Side-chain swaps in an antibody Fv against a bacterial cofactor biosynthesis protein

The target was a bacterial protein containing a dinitrogenase iron-molybdenum cofactor biosynthesis domain, and the sequence used may be only one domain of it.

Target sequence: MDKIALIRIAVPTNDEVNIFPKMLGMADKMFIYEINEVQIKLIEKRNNPYAKTQQHLKTLDVYELLHDCEIIISAHIGKKGIQRLQERGVKLMYKKGNIQKALQDIL

Starting Fv: VH: QVQLVQSGAEVKKPGASVKVSCKASGYTSTSLWVNWVRQAPGQGLEWIGVIFPKLEFHWLDQKFKDRVTITVDKSTSTAYMELSSLRSEDTAVYYCARRGFLESPPSYWGQGTLVTVSS VL: EIVLTQSPATLSLSPGERATLSCRASESLSGDFNNLLNWFQQKPGQPPKLLIHAVSTLHSGVPSRFSGSGSGTDFTLTISSLEPEDFAVYFCQQLYSQTRTFGGGTKVEIK

In silico complex, binder last:
């Protein structure tokens, strides 16, 4: 059965406008977008329950939070997180600033 | 105004490979998605695949998965499609197609490259 | 893969007549991104030209006599009054699945 032509992208954010400027796991929220060749939709504002606990240093917990995403756009990602995400085939894109601008750059 | 210019016609023998190029002119961004489509003489359109340059991955029709390689050279704004183990039924015009700007559908097509496979 | 079946295969009409072209998908194209169906026109020796995207949105520069409609599995291209330049082959294309397929085409020819 052929897969649906959608790519899921996670973007950490606190202010809902900009990419969270620090480590991925410290962000309050993960905005989940779906894209096809021509369109982008925000499909979920996913809370990060690990943002303000000591567990925000455990990349595995944030990784499971984003289990359904093929791309993560973040300003920073920890070294252990990078290795784990790349092993699953997740594409990591390092960007800062406005979320909408960053998303338009990949289309 | 975007223009896609493809490499010239090629004549190949069965079992050989062909590499078709598609260069964007007038607009130099290499970030946009590039589709490859072919059309056998007198036949309909057959989608081959699409490459996502900034994402560095692609989707291919299963029928071509073992024989097609699609790539982009960002420095020259040129996309490539290579088809190996050519057969006579691979005789077709090969097209590239892409969008011209963000949020537009893929509306720019190359002029086509005729690939003829004959013994 | 999603098969698109276009009908009729050939449509023989005169200038000024209304053309109605059908595209039927083997699976519903409904999802978070609805309207993942395009229409193309192709004349001999030319690449295809985009007419309509997202089922019903006219591409820039396409005359208003062209319109598209449909949902789910059934889609239609309509040309309200045929002009001489409209005699061509028309293809639908779906973008719902990763393997993007085209219909077999409908040839609109002069009667």
């Amino acid at each position: 059965m052929d897969k649906i032509a959608l790519i899921r992208i996670a973007v950490p954010t606190n202010d809902e406008v900009n990419i969270f400027p620090k480590m991925l796991g410290m962000a309050d929220k993960m905005f989940i977008y779906e894209i096809n060749e021509v369109q982008i939709k925000l499909i979920e504002k996913r809370n990060n329950p690990y943002a303000k606990t000591q567990q925000h240093l455990k990349t595995l917990d944030v990784y499971e939070l984003l289990h359904d995403c093929e791309i993560i756009i973040s300003a920073h990602i920890g070294k252990k997180g990078i290795q784990r995400l790349q092993e699953r085939g997740v594409k990591l894109m390092y960007k800062k600033g406005n979320i909408q601008k960053a998303l338009q750059d990949i289309l | 105004q975007v223009q896609l210019v493809q490499s010239g016609a090629e004549v190949k023998k069965p079992g050989a490979s062909v590499k078709v190029s598609c260069k964007a002119s007038g607009y130099t961004s290499t970030s946009l998605w590039v589709n490859w489509v072919r059309q056998a003489p007198g036949q309909g359109l057959e989608w081959i695949g699409v490459i996502f340059p900034k994402l560095e991955f692609h989707w291919l029709d299963q029928k071509f998965k073992d024989r097609v390689t699609i790539t982009v050279d960002k420095s020259t704004s040129t996309a490539y499609m290579e088809l190996s183990s050519l057969r006579s039924e691979d005789t077709a015009v090969y097209y590239c197609a892409r969008r011209g700007f963000l949020e537009s559908p893929p509306s720019y097509w190359g002029q086509g490259t005729l690939v003829t496979v004959s013994s | 893969e999603i098969v698109l079946t276009q009908s009729p295969a050939t449509l023989s009409l005169s200038p000024g007549e209304r053309a109605t072209l059908s595209c039927r998908a083997s699976e519903s194209l409904s999802g978070d991104f609805n309207n993942l169906l395009n229409w193309f026109q192709q004349k001999p020796g030319q690449p295809p030209k985009l007419l309509i995207h997202a089922v019903s949105t006219l591409h820039s520069g396409v005359p208003s006599r062209f319109s598209g409609s449909g949902s789910g599995t059934d889609f239609t291209l309509t040309i309200s009054s045929l002009e001489p330049e409209d005699f061509a082959v028309y293809f639908c294309q779906q973008l719902y699945s990763q393997t993007r397929t085209f219909g077999g085409g409908t040839k609109v020819e002069i009667k």

The site took in the target's N-terminal stretch from Asp2 to Ile7, the strands and turn from Glu34 to Lys41, and a patch around Ile71, Lys91 and the C-terminus. Every effect on binding described here, like every structure, was computed rather than measured.

Binder residues are labelled VH or VL, and unlabelled residues belong to the target. Numbering runs sequentially along each chain and follows no antibody scheme. Each candidate was made from the best design so far, called the reference, and its swaps were dropped unless stated otherwise.

1. The first candidate swapped VL serine 97 to tryptophan and VL arginine 100 to lysine. The serine had hydrogen-bonded to Asp2, and the arginine had formed a salt bridge with Glu37. Given these swaps, the Fv was predicted to bind worse. No reliable pose emerged. Tryptophan may have been too bulky beside Asp2, or lysine a poorer partner for Glu37.

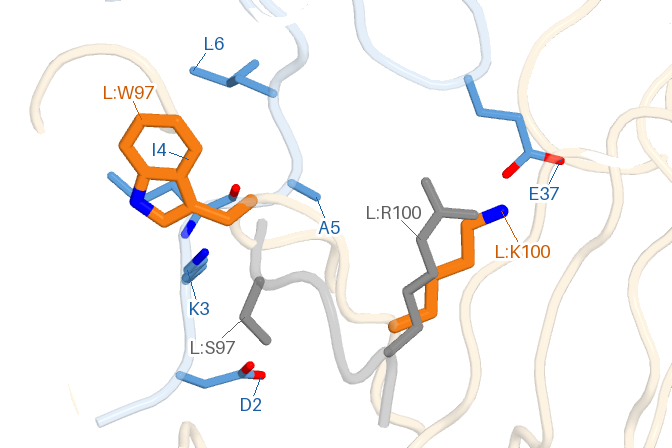
VL serine 97 to tryptophan and arginine 100 to lysine are overlaid on the reference pose, with old side chains gray, new ones orange, and target residues, including Asp2 and Glu37, blue. Each close-up shows one of several predicted models, with close polar atoms joined by dashes; the text goes by what most predictions agree on, which may be fewer bonds.

2. The swaps were VH leucine 55 to asparagine, VH glutamate 56 to lysine, VL leucine 95 to arginine and VL tyrosine 96 to lysine. In order, the old residues had packed on Ile71, paired with Lys91, grazed Ala5 and Glu37, and lain against Ile4 with a backbone bond to Ala5. The complex was predicted to be looser than with the reference, and its geometry was uncertain. Three new positive charges, one near Lys91, were a plausible burden.

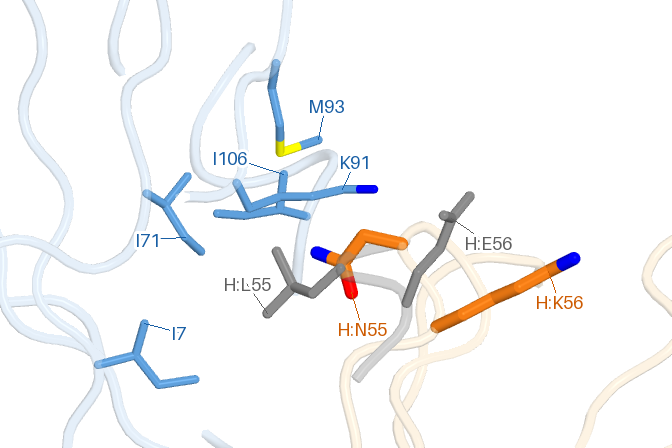
VH leucine 55 to asparagine and glutamate 56 to lysine are overlaid on the reference pose near Ile71 and Lys91.

3. This candidate took VL phenylalanine 33 to methionine and VL glutamine 98 to arginine. The phenylalanine had rested on Leu6, Glu34 and Gln39 through Lys41, while the glutamine had touched Ala5 and bonded backbone to backbone with Lys3. Predicted binding was better than the reference's, and both swaps were carried forward.

The methionine kept those neighbors and added Ile35 and Asn36. The arginine retained the Lys3 bond, hydrogen-bonded to the Ile4 and Leu6 backbones and formed a salt bridge with Glu70. Its long reach and multiple donors probably offset the like charge of Lys3, though neither swap was tested alone.

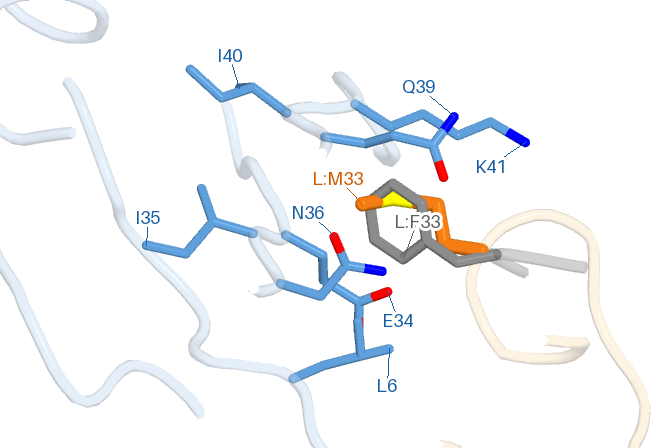
VL phenylalanine 33 to methionine is shown with Leu6, Ile35, Asn36 and Lys41.

4. Next came VH glutamate 103 to tyrosine and VL aspartate 32 to lysine. The glutamate had only brushed Val38, and the aspartate had formed a salt bridge with Lys41. Predicted affinity was flagged as down. The tyrosine packed on Val38, Gln39 and Leu107, while the lysine touched Ile43 and made a backbone hydrogen bond to Lys41. Reversing the charge beside Lys41 may have cost more than the new packing returned.

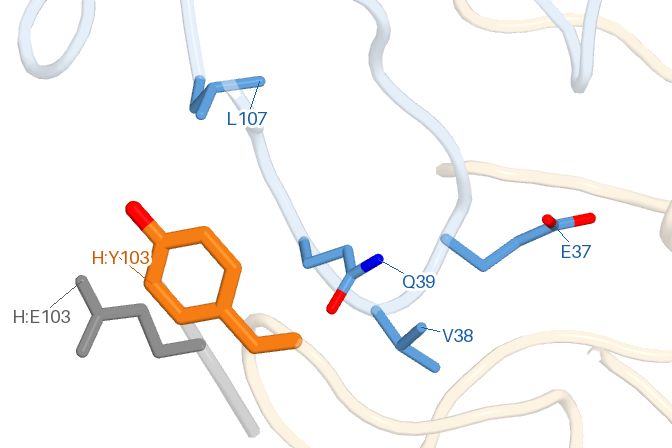
VH glutamate 103 to tyrosine is shown with Val38, Gln39 and Leu107.

5. This candidate paired VH phenylalanine 57 to isoleucine with VL tyrosine 96 to methionine. The phenylalanine had contacted Ile7, Glu70 and Ile71, and the tyrosine Ile4 and the Ala5 backbone. Against the target, the pair made for a far worse predicted binder. The Fv could not be placed with confidence, so no contacts were available to explain the drop or assign it to either swap.

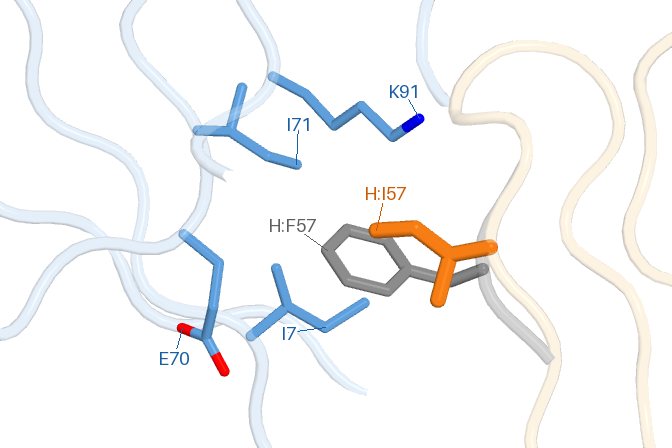
VH phenylalanine 57 to isoleucine is shown with Ile7, Glu70, Ile71 and Lys91.

6. The swaps, all in VH, were leucine 55 to phenylalanine, phenylalanine 57 to isoleucine and phenylalanine 101 to isoleucine. The first position had touched Ile71, the second Ile7, Glu70 and Ile71, and the third nothing consistently. For this candidate, binding was expected to be stronger, and it became the reference.

VH Phe55 spread across Ile71, Lys91, Met93 and Ile106, VH Ile57 packed on Ile7, Ile71 and Lys91, and VH Ile101 found no steady partner. Fuller cover of this largely nonpolar patch was a likely benefit. VH Ile57 had also appeared in candidate 5, so the accompanying swaps evidently mattered.

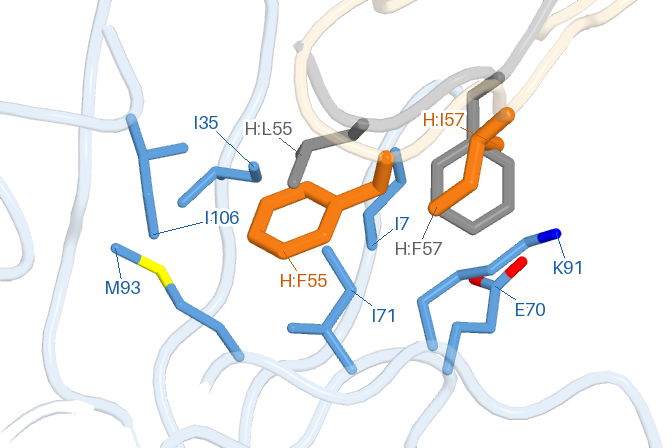
VH leucine 55 to phenylalanine and phenylalanine 57 to isoleucine are shown with Ile7, Ile71, Met93 and Ile106.

7. This candidate took VH serine 31 to glycine and VL leucine 95 to phenylalanine. Both old residues had made only glancing contacts, the serine with Asp105 through Leu107 and the leucine with Ala5 and Glu37. Given these swaps, the Fv was predicted to bind far worse. The new ring packed on Glu37, while VL Met33 lost Ile35 and VL Asn34 lost its bond to Gln39. Glycine may have loosened CDR-H1, but the contacts did not explain so large a fall.

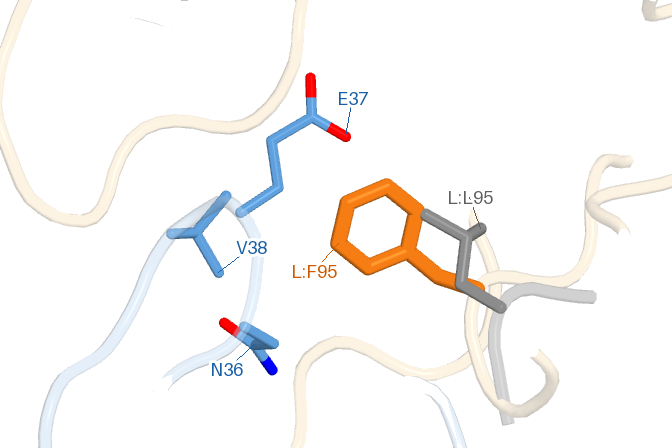
VL leucine 95 to phenylalanine is shown with Asn36, Glu37 and Val38.

8. The swaps were VH tryptophan 59 to methionine and VL asparagine 34 to aspartate. The tryptophan had covered Ala5 and Ile7, and the asparagine had packed against Gln39 and bonded to it through its backbone. The complex was predicted to be far looser than with the reference, and no dependable pose was found. Losing the broad indole surface or placing a charge against Gln39 could have been responsible.

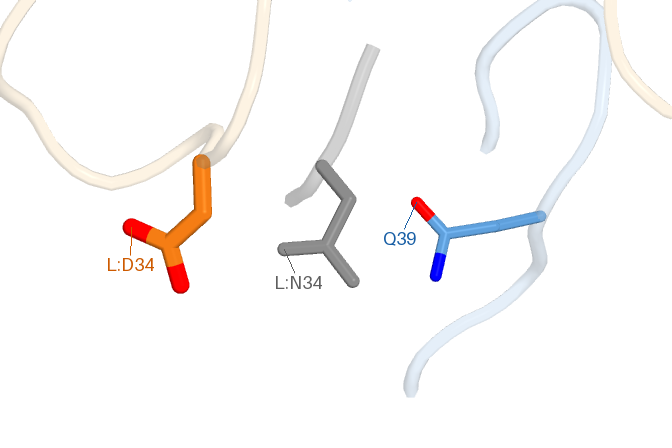
VL asparagine 34 to aspartate is overlaid on the reference pose beside Gln39.

9. This candidate combined VH lysine 54 to threonine, VL aspartate 32 to serine and VL arginine 98 to serine. The lysine had grazed Met93 and Asp105, the aspartate had paired with Lys41, and the arginine had held Glu70 and the N-terminal backbone. Computed binding was worse than the reference's. The threonine made only faint contacts. VL Ser32 and VL Ser98 hydrogen-bonded to Lys41 and Lys3 respectively, but both salt bridges were gone, which probably contributed.

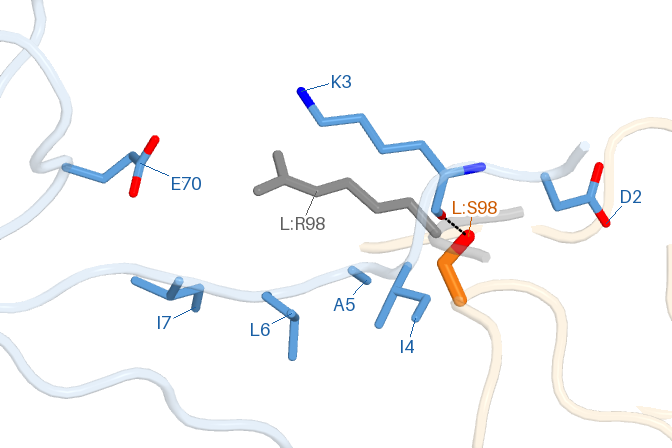
VL arginine 98 to serine is shown with Asp2 through Ile7 and Glu70.

10. Two reversions, VH phenylalanine 55 to leucine and VH isoleucine 57 to phenylalanine, came with VL tyrosine 96 to glycine and VL arginine 98 to leucine. The VH pair had covered the Ile71 patch, and the VL pair had held Lys3 through Leu6 and Glu70. Predicted affinity was flagged as sharply down. The pose was unresolved, but the VL swaps were reasonable suspects, since glycine has no side chain to set against Ile4 and leucine cannot replace arginine's polar bonds.

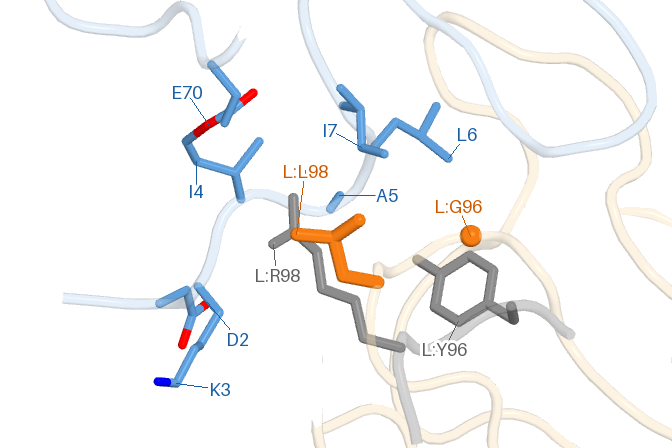
VL arginine 98 to leucine and tyrosine 96 to glycine are shown with Lys3, Ile4, Ala5 and Glu70.

11. The swaps were VH serine 31 to threonine, VH phenylalanine 55 to tyrosine, VH tryptophan 59 to tyrosine and VL threonine 99 to isoleucine. In order, the old residues had skimmed the C-terminus, covered the Ile71 patch, packed on Ala5 and Ile7, and hydrogen-bonded to Asp2. Against the target, the set made for a far worse predicted binder, with no trustworthy pose. Removing a hydroxyl beside Asp2 while adding others over nonpolar surfaces may have mismatched both regions.

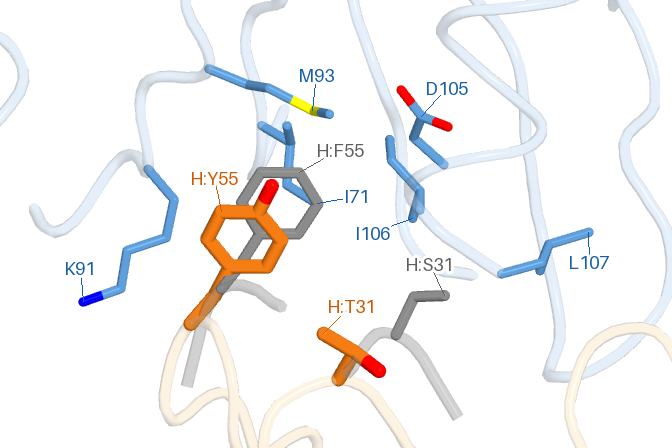
VH phenylalanine 55 to tyrosine and serine 31 to threonine are shown with Ile71, Met93, Ile106 and Leu107.

12. This candidate carried VH tryptophan 33 to tyrosine, VH arginine 99 to lysine, VH leucine 102 to isoleucine and VL serine 97 to glutamate. The tryptophan had packed on Ile7, Asn36 and Glu37, and the arginine had bonded to the Glu37 and Leu107 backbones. The leucine had brushed Leu107, and the serine had bonded to Asp2. For this candidate, binding was expected to be far weaker than the reference's. Its placement was uncertain, leaving repulsion from Asp2 and a poorer fit around Glu37 as possibilities.

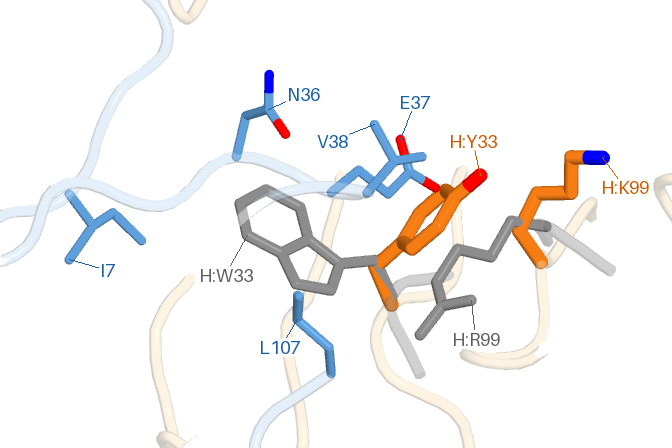
VH tryptophan 33 to tyrosine and arginine 99 to lysine are overlaid on the reference pose near Ile7, Glu37 and Leu107.

13. Next came VH proline 105 to methionine and VL methionine 33 to serine. The proline had scarcely reached Val38, while the methionine had packed on Leu6, Ile35 and Gln39 through Lys41. Given these swaps, the Fv was predicted to bind far worse. Neither new residue held a steady contact, and VH Arg99 lost its bond to the Glu37 backbone. Serine was probably too small to fill the space, and removing proline may also have relaxed CDR-H3.

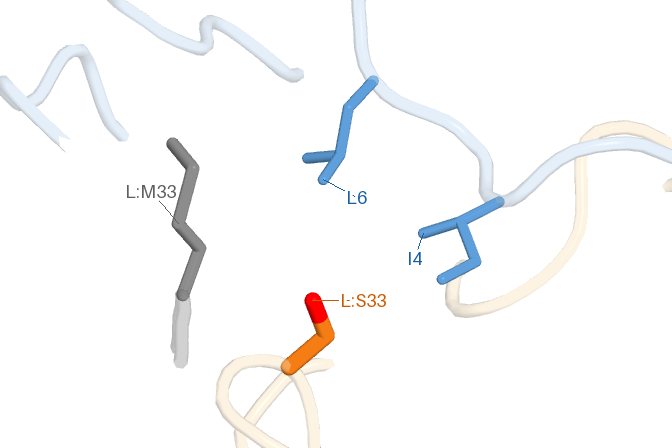
VL methionine 33 to serine is shown near Ile4 and Leu6, with the reference laid onto the candidate's pose.

14. The swaps were VH serine 31 to isoleucine and VH glutamate 56 to tyrosine, at positions that had lightly touched the C-terminus and Lys91 respectively. The complex was predicted to be looser than with the reference. Neither larger side chain engaged the target consistently, although VH Leu32 gained Leu107. The contacts offered no clear explanation.

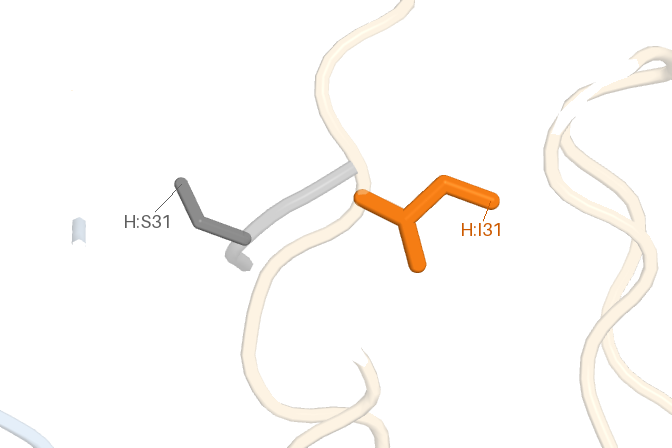
VH serine 31 to isoleucine is shown with the reference laid onto the candidate's pose and no target residue near enough to draw.

15. The swaps, all in VL, were glycine 31 to tyrosine, leucine 36 to phenylalanine, leucine 95 to phenylalanine and tyrosine 96 to methionine. The first two positions had lacked steady contacts, the third had grazed Ala5 and Glu37, and the fourth had held Ile4 and the Ala5 backbone. Predicted binding was better than the reference's, and all four swaps were kept.

The pose shifted. VL Tyr31 packed on Ile4 and Leu6 and hydrogen-bonded to Glu34, VL Phe36 met Asn36 and Val38, and VL Phe95 met Glu37 and Val38. VL Met96 preserved its predecessor's contacts. The rings probably helped by covering surface that smaller residues had missed. VL Phe95 and VL Met96 had each appeared in a losing candidate, so neither was prohibitive in itself.

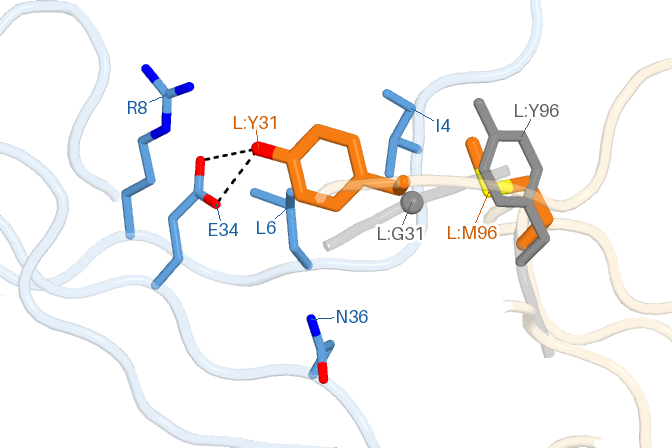
VL tyrosine 96 to methionine and glycine 31 to tyrosine are shown with Ile4, Leu6 and Glu34.

16. This candidate took VH isoleucine 101 to valine, VH leucine 102 to glycine and VL arginine 98 to lysine. In the shifted pose, the isoleucine had packed on Ile35, Glu37 and Leu107, and the leucine on Gln39 and Leu107 with a backbone bond to Glu37. The arginine had still linked Glu70 and the N-terminal stretch. Against the target, the swaps made for a far worse predicted binder.

Both smaller VH residues lost steady contact. The lysine kept Lys3 and Ala5 but missed Glu70 and the Ile4 and Leu6 backbones, suggesting that charge alone could not replace the guanidinium group.

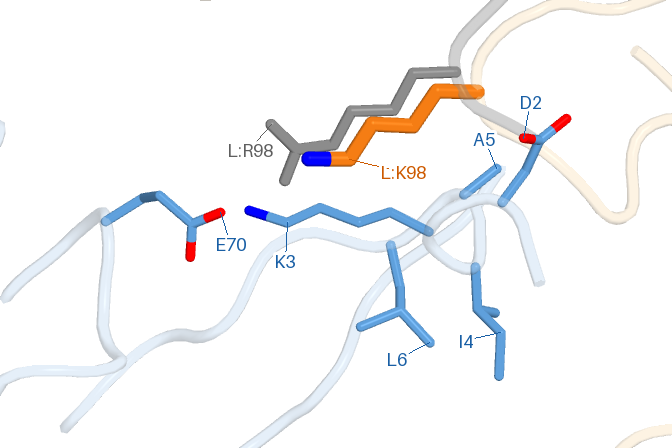
VL arginine 98 to lysine is shown with Asp2 through Leu6 and Glu70.

17. The swaps were VH lysine 54 to glutamine, VH leucine 102 to isoleucine and VL serine 30 to threonine. The lysine had bonded to the Asp105 backbone, the leucine had engaged Glu37, Gln39 and Leu107, and the serine had no regular partner. For this candidate, binding was expected to be weaker than the reference's. The glutamine only grazed Ile106, and the threonine remained unengaged. The isoleucine touched Ile40 but lacked the Glu37 bond, perhaps because branching close to the backbone disturbed the loop.

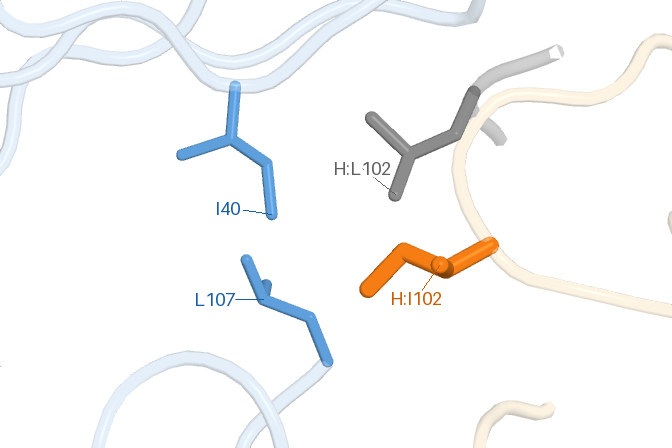
VH leucine 102 to isoleucine is shown near Ile40 and Leu107, with the reference laid onto the candidate's pose.

18. This candidate paired VH phenylalanine 55 to serine with VH leucine 102 to tryptophan. The phenylalanine had covered Ile71, Lys91, Met93 and Ile106, and the leucine had held Gln39, Leu107 and the Glu37 backbone. Binding was expected to be stronger than the reference's, and both swaps were kept.

The tryptophan retained the Glu37 bond and packed on Ile35, Gln39 and Ile40. The serine's backbone bonded to Lys91 and Leu107, VH Trp33 and VH Phe52 gained Leu107, and VH Lys54 formed a salt bridge with Asp105. The small residue may have made room for the target's C-terminus while the indole filled space beside the turn, but their effects were not separated.

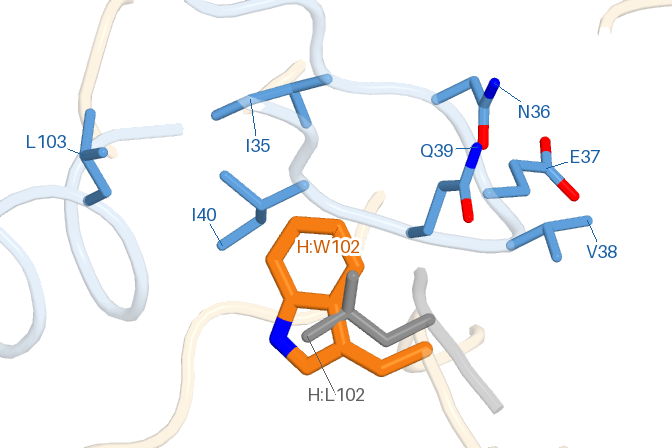
VH leucine 102 to tryptophan is shown with Ile35, Glu37, Gln39 and Ile40.

Candidate 18 was the best design overall, with a confidently modelled interface and far better predicted binding than the start.

Final Fv: VH: QVQLVQSGAEVKKPGASVKVSCKASGYTSTSLWVNWVRQAPGQGLEWIGVIFPKSEIHWLDQKFKDRVTITVDKSTSTAYMELSSLRSEDTAVYYCARRGIWESPPSYWGQGTLVTVSS VL: EIVLTQSPATLSLSPGERATLSCRASESLSYDMNNFLNWFQQKPGQPPKLLIHAVSTLHSGVPSRFSGSGSGTDFTLTISSLEPEDFAVYFCQQFMSRTRTFGGGTKVEIK

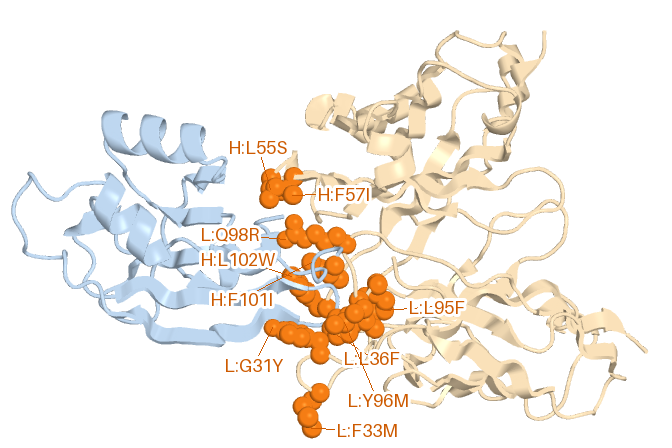
The final complex is shown with the target pale blue, the binder pale orange and side chains that differ from the start as orange spheres.

Along the target's N-terminal stretch, the predictions favored backbone pairing from CDR-L3, with arginine at VL 98 reaching Glu70 and small hydroxyl residues at VL 97 and VL 99 facing Asp2. The nonpolar side chains of that stretch were covered by VL Tyr31, VL Met96 and VH Trp59.

Around the Glu37 turn, they favored matched charges amid aromatic packing. VH Arg99 and VL Arg100 paired with Glu37, and VL Asp32 with Lys41, while VH Trp33, VH Trp102, VL Phe36 and VL Phe95 supplied rings alongside VH Ile101. VL Met33 was retained, though it was no longer among the final contacts. Toward the C-terminus, the favored arrangement had VH Lys54 at Asp105, a small VH Ser55 beside Leu107, and VH Ile57 on Ile7 and Ile71.

The predictions disfavored candidates that put like charges beside Asp2 or Lys41, traded interface arginines for lysines, or shrank VH Trp59, VL Met33 or the nonpolar tip of CDR-H3. Because every candidate carried several swaps, these preferences applied to combinations more securely than to any single residue.